A tryptophan sits on a helix at one end of the binding site on this target, a zinc finger CGNR domain-containing protein from Nocardia. Beside it, helical leucines and a β-strand offer a largely nonpolar surface to a 65-residue minibinder. All structures and binding effects described here come from computation, not from experiment.

The target sequence is: MAEPTIADHGFMRTPADNDQAEAVWPANRRYAVDSAPGALGFVHDLLNTRSAGRPRQPDLLEHLESAQAWLDEAIAAWAATSGIAAQRIDLDEQSRAALRGFRDNLHAHISHSHNKSGGSNSQTLAVPGATVELSVRPDGEIAVEPSGSGWRYVAAVALSTALAGQSDGSWSRLKTCRNPRCQGAFYDRSRNNSGVWHDLYACGMPSNTRAHRARRRDDTTIE

The starting binder is: MSRAEKLREIFEKPIEKSDPKKAKKLEKLLEYLEKHLKNKTFPEVEITEDPDGNIKVKFTLINIQ

This is the structural model for those sequences.
Amino acid sequence: MAEPTIADHGFMRTPADNDQAEAVWPANRRYAVDSAPGALGFVHDLLNTRSAGRPRQPDLLEHLESAQAWLDEAIAAWAATSGIAAQRIDLDEQSRAALRGFRDNLHAHISHSHNKSGGSNSQTLAVPGATVELSVRPDGEIAVEPSGSGWRYVAAVALSTALAGQSDGSWSRLKTCRNPRCQGAFYDRSRNNSGVWHDLYACGMPSNTRAHRARRRDDTTIE
Amino acid sequence: MSRAEKLREIFEKPIEKSDPKKAKKLEKLLEYLEKHLKNKTFPEVEITEDPDGNIKVKFTLINIQ
């Protein structure tokens, strides 16, 4: 049985079902996406600080004031969803630019992993000074906590969260939209982890129609 | 010898052998590292003990798939 490729259920979502216990991800709200679960929402939100989507939104990391405002809200949401106390981060122009560069490298890495058949993960995302500490909690579970300072701590938050997502399988569902005029980040909730568009109707239909008519046969008996 | 086995040798200093609670915590950390180190490179591994005697392993994440 062949299932259609659907990025997620975000375009069908109604905002009236509010859960005030849910974390508020300020960059994601701009794109009407369902945020990735738990602390992975921080990485999702970081990616969506980018100028992307339709209608296009400004890059929240382009200017110091908007970058600081985003970071304050996003790191608090990360602390709430992870249960880990966050350190205070004050950006300046140099660290703002560095964080923006790290975000762009992360976006490119995720795009490469999903939009090509390789998946070899040839790019390294390490940031010297962005570290992770492991310890054993009293309940016997492993604690994974970011460390470092400044923007490198923010990178450590993102990378340690990605590590946790790799361990529980959620990381592979965080993707960037295949439409080059969008490239917004989305969390793929499709059954087969097969979504490639953040919004099928806004981003996929014109491209799907053209490509589909050229290659209708093998495993695509889509109803 | 695997990288995880080399880390195990570093962790099993005499102090850990004389304290069963530390030995058990160390084993859980080693299991976690062996699971994740097999597929990743961690060039800057630092091992410390906090004031409560807990062992902490600090490293840079360099291979997110």

The binder's second strand pairs with the target's strand, Val57 to Leu134 and Phe59 to Val132. Its second helix covers the target's Leu134, Val136 and Ile142, and its tail reaches Leu159, Leu163 and the tryptophan, Trp171. Throughout, residues numbered up to 65 belong to the binder and those above 100 to the target.

Carrying Leu29 to Tyr, Val57 to Trp and Gln65 to His, the first mutant is predicted to bind more weakly than the starting design. Leu29, on the helix, lies against the target's Leu134, Ser135, Val136 and Ile142, Val57 pairs with Leu134, and Gln65 hydrogen-bonds through its backbone to Gln166 and Trp171. Larger rings may crowd these positions, but the mutant's pose is too uncertain to tell.

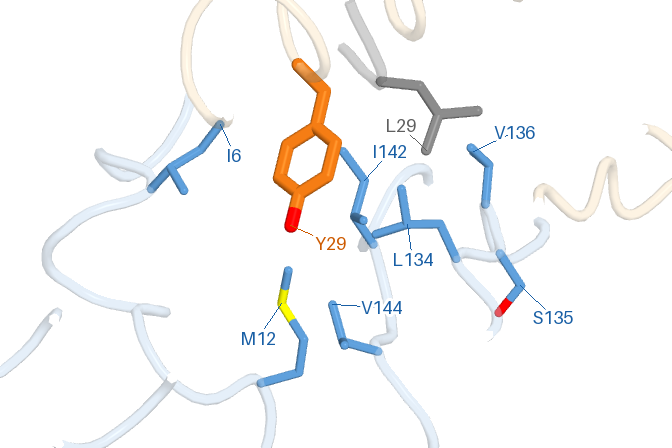
Leu29 to Tyr near the target's Leu134, Val136 and Ile142, with the old side chain gray, the new one orange and target residues blue. Here and below, any dashes link polar atoms that lie close in one sampled model; the description keeps to bonds found in a majority of the models.

With Asn63 to Gln in the tail, the binder roughly matches the starting design in predicted binding. Asn63 only grazes the target's Gln166, whereas the longer glutamine rests on Ala126. Leu61 trades Val132, Leu159 and Leu163 for the loop residues Ala126 and Pro128, so gains and losses may cancel. The mutation is not kept.

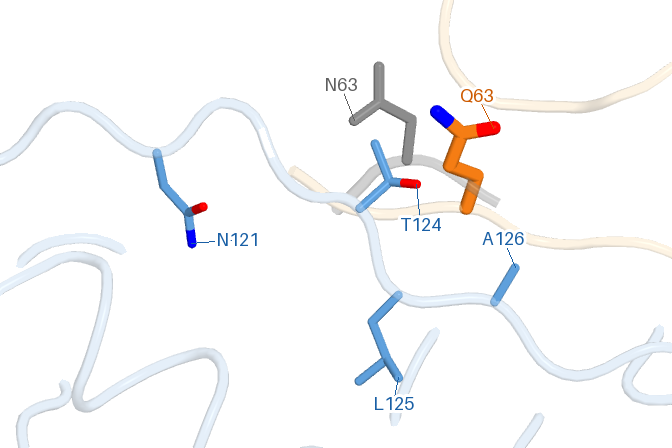
Asn63 to Gln beside the target's Thr124, Leu125 and Ala126.

In the presence of Thr60 to Phe, on the strand, modelled binding appears essentially unaffected. The ring settles on the target's Thr131, which threonine only brushes, and Ile62 gains a backbone bond to Ala130. Again, however, Leu61 leaves its nonpolar partners. The starting design remains the best design so far.

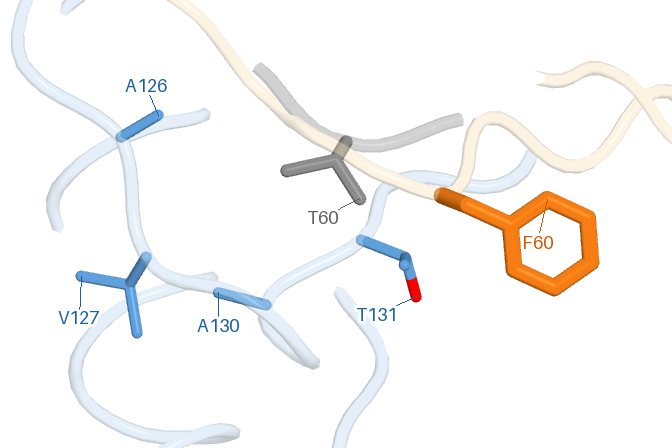
Thr60 to Phe near the target's Val127, Ala130 and Thr131.

Carrying Tyr32 to Lys, the binder forms a weaker predicted interaction than the best design so far. Tyr32 extends from the helix onto the target's Leu134 and Ile142. The mutant cannot be placed reliably, but a flexible, charged lysine is probably a poor substitute for a ring on this nonpolar patch.

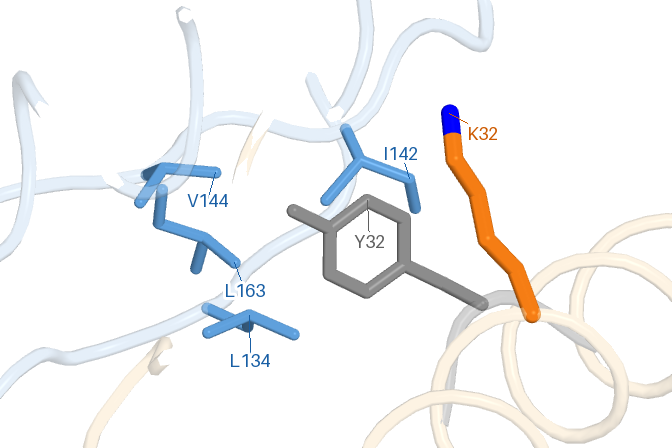
Tyr32 to Lys, laid onto the earlier pose, near the target's Leu134, Ile142 and Val144.

With Leu29 to Gln and Leu61 to Ile in place, the binder is expected to underperform the best design so far. Both leucines occupy nonpolar sites, Leu29 around the target's Val136 and Leu61 against Val132, Leu159 and Leu163. Burying a polar amide at position 29 could be costly, though the pose is doubtful and the two effects cannot be separated.

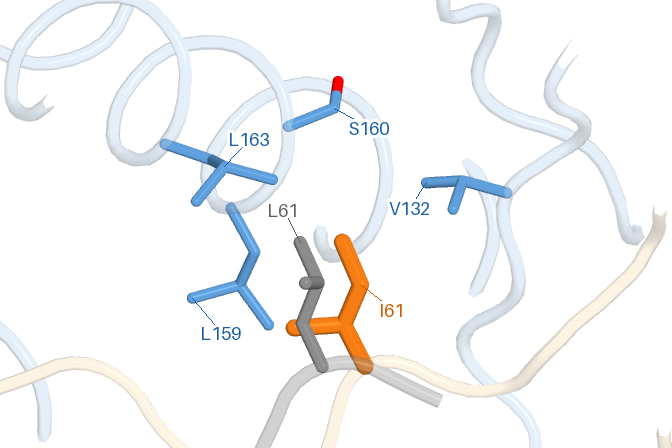
Leu61 to Ile among the target's Val132, Leu159, Ser160 and Leu163.

In the presence of Val57 to Phe, Ile64 to Leu and Gln65 to Asn, predicted binding appears enhanced. Phe57 preserves the backbone bond to the target's Leu134. Leu64 stays on Leu159, Ala162 and Trp171, although isoleucine's contacts with His109 and Leu125 are lost, and Asn65 gives up the bonds to Gln166 and Trp171. These changes do not explain the gain. All three mutations are carried into the new best design so far.

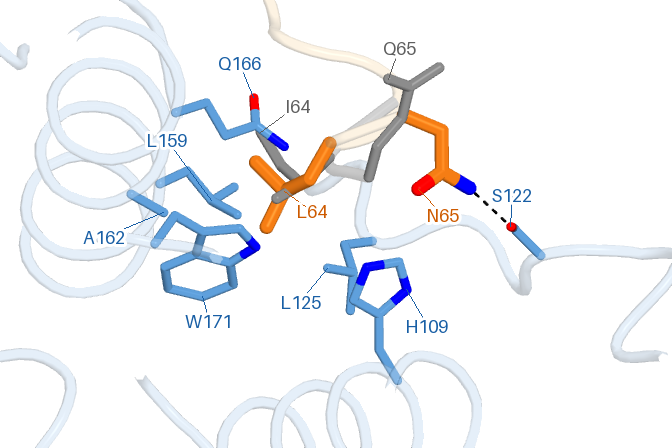
Ile64 to Leu and Gln65 to Asn near the target's His109, Leu159, Gln166 and Trp171.

Carrying Lys58 to Leu, the binder is computed to interact far more weakly than the best design so far. Lys58 lies across the paired strands on the target's Thr131 and Glu133. No dependable pose emerges, but leucine removes a positive charge from beside an acidic residue, which may account for the loss.

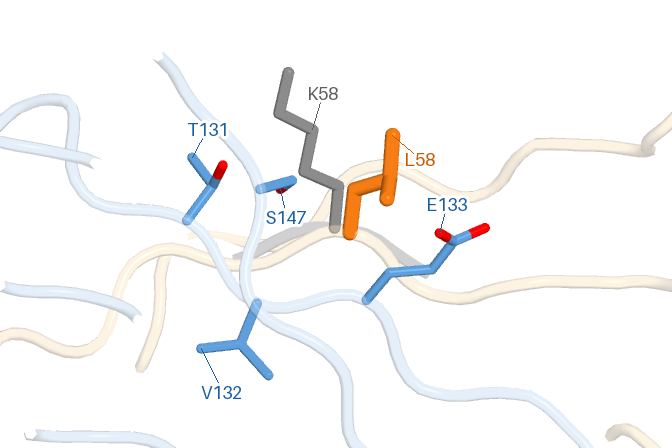
Lys58 to Leu opposite the target's Thr131 and Glu133.

With Lys58 to Phe instead, the binder underperforms the best design so far in the prediction. Its placement is again uncertain. Like leucine, the ring offers only hydrocarbon to Thr131 and Glu133, suggesting that this polar face of the target's strand prefers lysine.

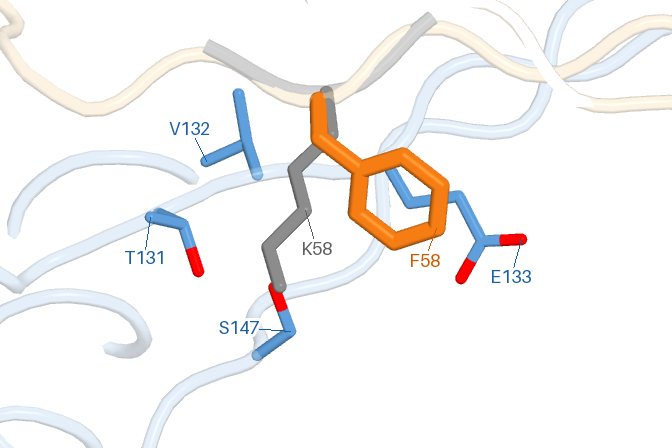
Lys58 to Phe near the target's Thr131, Glu133 and Ser147.

In the presence of Lys28 to Leu, Phe59 to His and Leu64 to Pro, modelled binding appears greatly diminished, and the pose is unresolved. Leucine cannot reproduce the hydrogen bond from Lys28, on the helix, to the backbone of the target's Gly140. Histidine brings polarity to Val132 and Leu134, while proline constrains the tail and shortens its reach toward Trp171. Any of these could contribute.

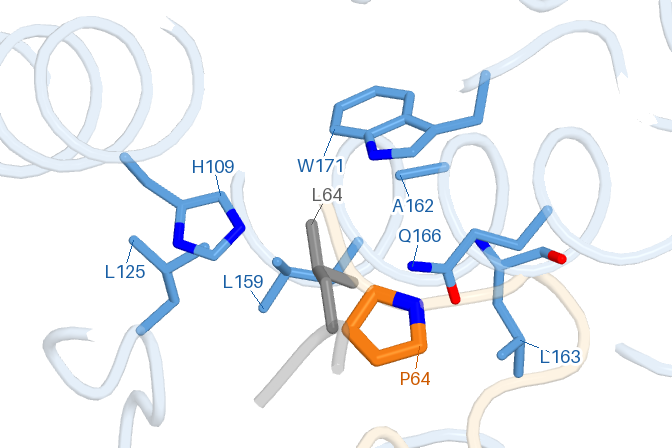
Leu64 to Pro, laid onto the earlier pose, near the target's Leu159, Ala162 and Trp171.

Carrying Lys28 to Leu, Leu29 to Ile and Ile62 to His, the binder has a weaker predicted interaction than the best design so far. The helix mutations alter the side chains facing the target's Gly140 and Val136, and histidine replaces a tail residue that only skims Leu125 and Ala126. Without a trustworthy pose, the cause remains open.

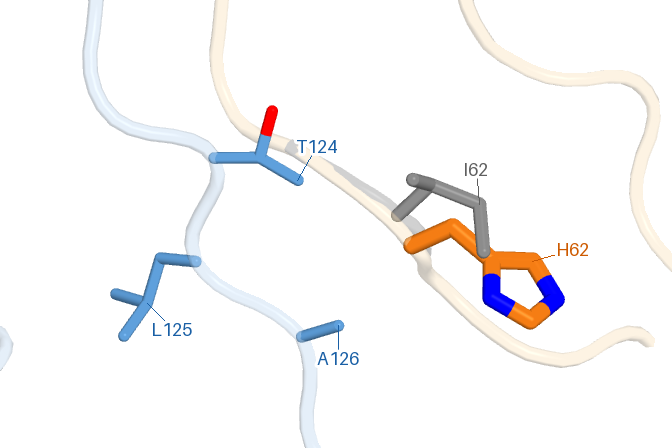
Ile62 to His beside the target's Thr124, Leu125 and Ala126.

With Ile55 to Arg and Ile62 to Asn in place, the binder is predicted to fall far short of the best design so far. Both isoleucines touch the target only lightly, Ile55 along the strand from Leu134 to Val136, so lost contacts explain little. The pose is uncertain, and these polar replacements may disturb the binder's own structure.

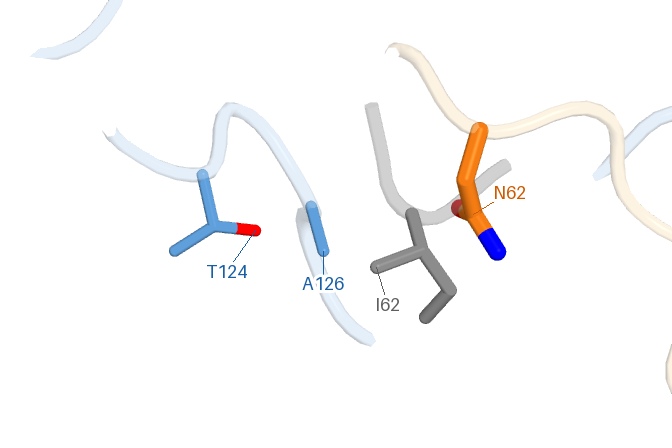
Ile62 to Asn, laid onto the earlier pose, near the target's Thr124 and Ala126.

In the presence of Phe57 back to Val and Leu61 to Ile, predicted binding appears greatly enhanced. Val57 keeps the backbone bond to the target's Leu134. Leu61 had been touching Leu159 and Leu163; Ile61 reaches Val132 as well, and Phe59 gains Leu163. Valine and isoleucine branch at the β-carbon and favor extended backbones, so both may steady the pairing. The result also hints that Gln29 was the liability when Ile61 appeared earlier. This mutant becomes the best design so far.

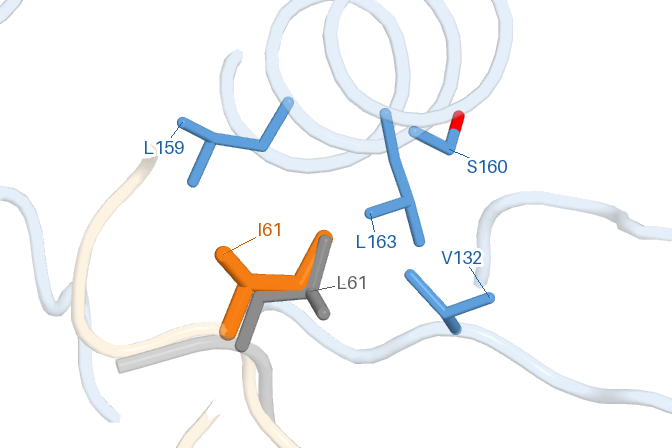
Leu61 to Ile against the target's Val132, Leu159 and Leu163.

Carrying Lys28 to Leu, Leu29 to Ile and Asn39 to Asp, the binder forms a predicted interaction about equal to that of the best design so far. Leu28 loses the bond to the target's Gly140 but still touches Val136, and Ile29 covers the same residues as leucine. Loop position 39 makes no lasting contact either way. The Gly140 bond thus seems dispensable here, but none of the mutations is kept.

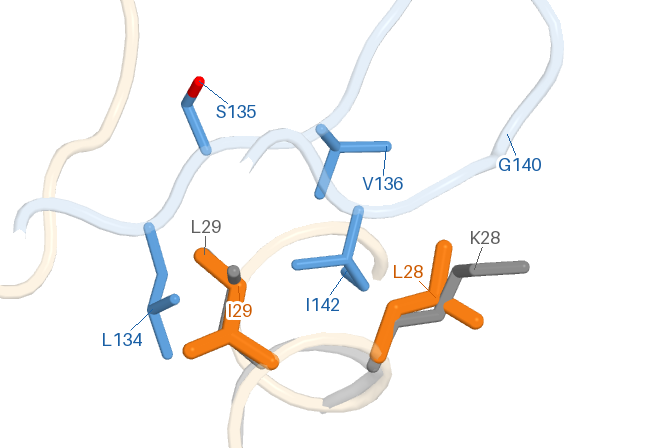
Leu29 to Ile and Lys28 to Leu near the target's Leu134, Val136 and Gly140.

With Ile55 to Ala, Phe59 to Val and Ile62 to His, the binder is expected to underperform the best design so far by a wide margin. Ala55 loses its slight hold on the target, and Val59 retains the backbone bond to Val132 without the ring's packing. His62 bonds to the backbone of Val127, whereas Ile62 bonded to Thr124, Leu125 and Ala126. Ile61 also loses Leu159, and Leu64 loses His109 and Gln166, suggesting a displaced tail.

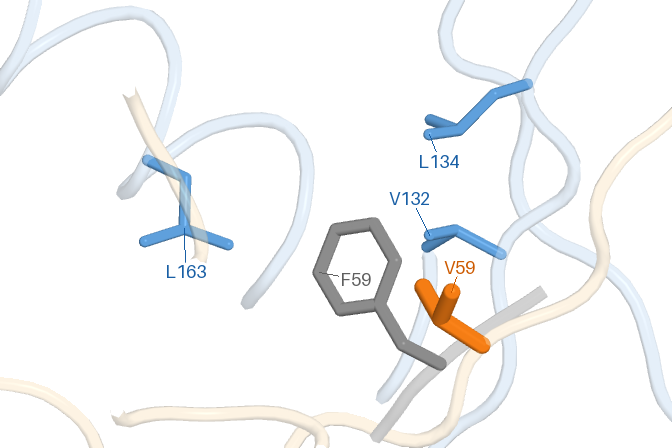
Phe59 to Val near the target's Val132, Leu134 and Leu163.

In the presence of Lys58 to Leu and Phe59 to Val, computed binding appears about unchanged. Leu58 rests on the target's Thr131 and Glu133, as lysine does. Val59 gives up the ring's packing, while Ile61 gains a backbone bond to Ala130. Because Leu58 alone was harmful in an earlier design, opposing effects may be cancelling. The pair is not kept.

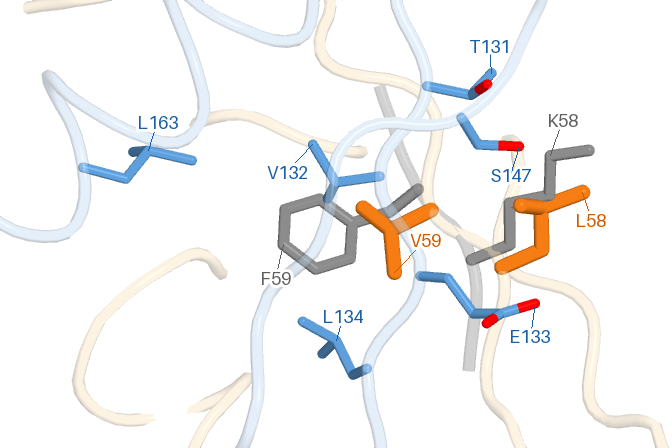
Phe59 to Val and Lys58 to Leu along the target's strand from Thr131 to Leu134.

Carrying Lys28 to Leu, Lys58 to Leu and Asn63 to Thr, the binder is modelled as binding more weakly than the best design so far. Thr63 picks up the target's Thr124, and Leu64 exchanges its bond to Gln166 for one to His109. The bond to Gly140 disappears, as does the contact of Lys40 with Leu163. Leu58 keeps its neighbors but lacks a charge to complement Glu133, making it a plausible, though unproven, cause.

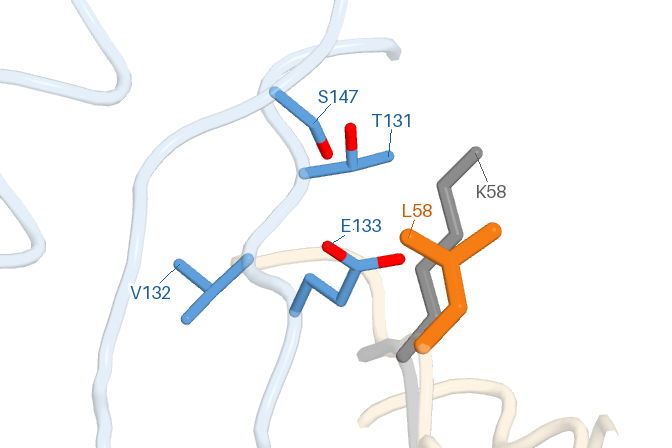
Lys58 to Leu over the target's Thr131 and Glu133.

With Phe59 to Val alone, the binder is predicted to outperform the best design so far. The backbone bond to the target's Val132 survives, but packing on Val132, Leu134 and Leu163 is lost, so contacts do not explain the gain. Valine's preference for strands, or relief of crowding, may. By comparison, Leu58 evidently masked this benefit, and Ala55, His62 or both overwhelmed it. Val59 is carried forward.

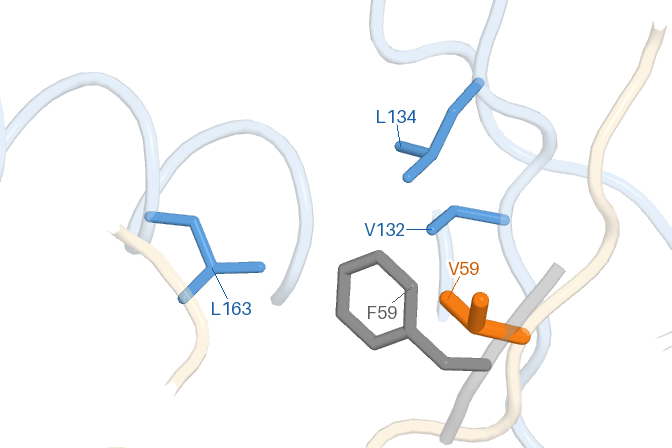
Phe59 to Val facing the target's Val132, Leu134 and Leu163.

In the presence of Lys56 to Arg and Ile62 to His, predicted binding appears diminished. Arg56, on the strand, forms a salt bridge with the target's Glu133, which lysine scarcely reaches. However, His62 again pairs with Val127, while Ile61 loses Val132 and Leu64 loses its packing on His109 and Leu125. The tail's rearrangement probably outweighs any benefit from the bridge, and neither mutation is kept.

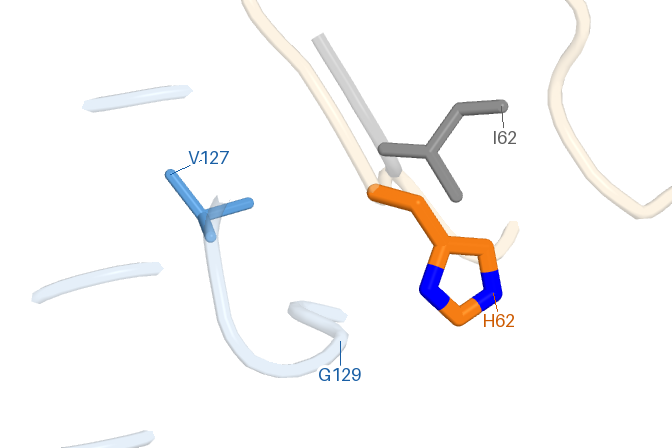
Ile62 to His near the target's Val127 and Gly129.

The best design overall combines Phe59 to Val, Leu61 to Ile, Ile64 to Leu and Gln65 to Asn. It has a confidently modelled interface and is predicted to bind far better than the starting design.

Its sequence is: MSRAEKLREIFEKPIEKSDPKKAKKLEKLLEYLEKHLKNKTFPEVEITEDPDGNIKVKVTIINLN

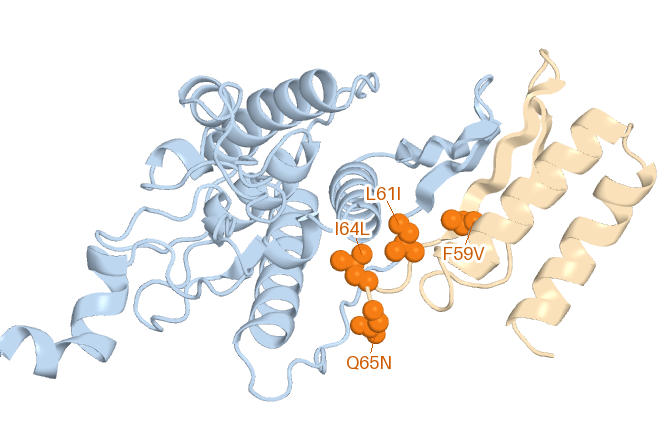
The final complex, with the target pale blue, the binder pale orange and side chains that differ from the start as orange spheres.

For this target, the predictions favor a strand with compact, β-branched side chains, its backbone pairing Val57 with the target's Leu134 and Val59 with Val132. Lysine at 58 suits the polar face beside Glu133 better than leucine or phenylalanine. In the tail, the favored design sets Ile61 against Val132, Leu159 and Leu163, and Leu64 among His109, Leu125, Leu159, Ala162, Leu163 and Trp171, while Asn65 hydrogen-bonds to Asn121. On the helix, leucine or isoleucine at 29 covers Leu134 and Val136, and tyrosine at 32 covers Ile142 and Val144.

The predictions disfavor lysine at 32 and, less certainly because they occur only in combinations, glutamine or tyrosine at 29, histidine at 59, proline at 64 and replacements for the isoleucines at 55 and 62. New contacts at the edge of the site bring no predicted gain when the tail loosens its hold on the target's nonpolar surface.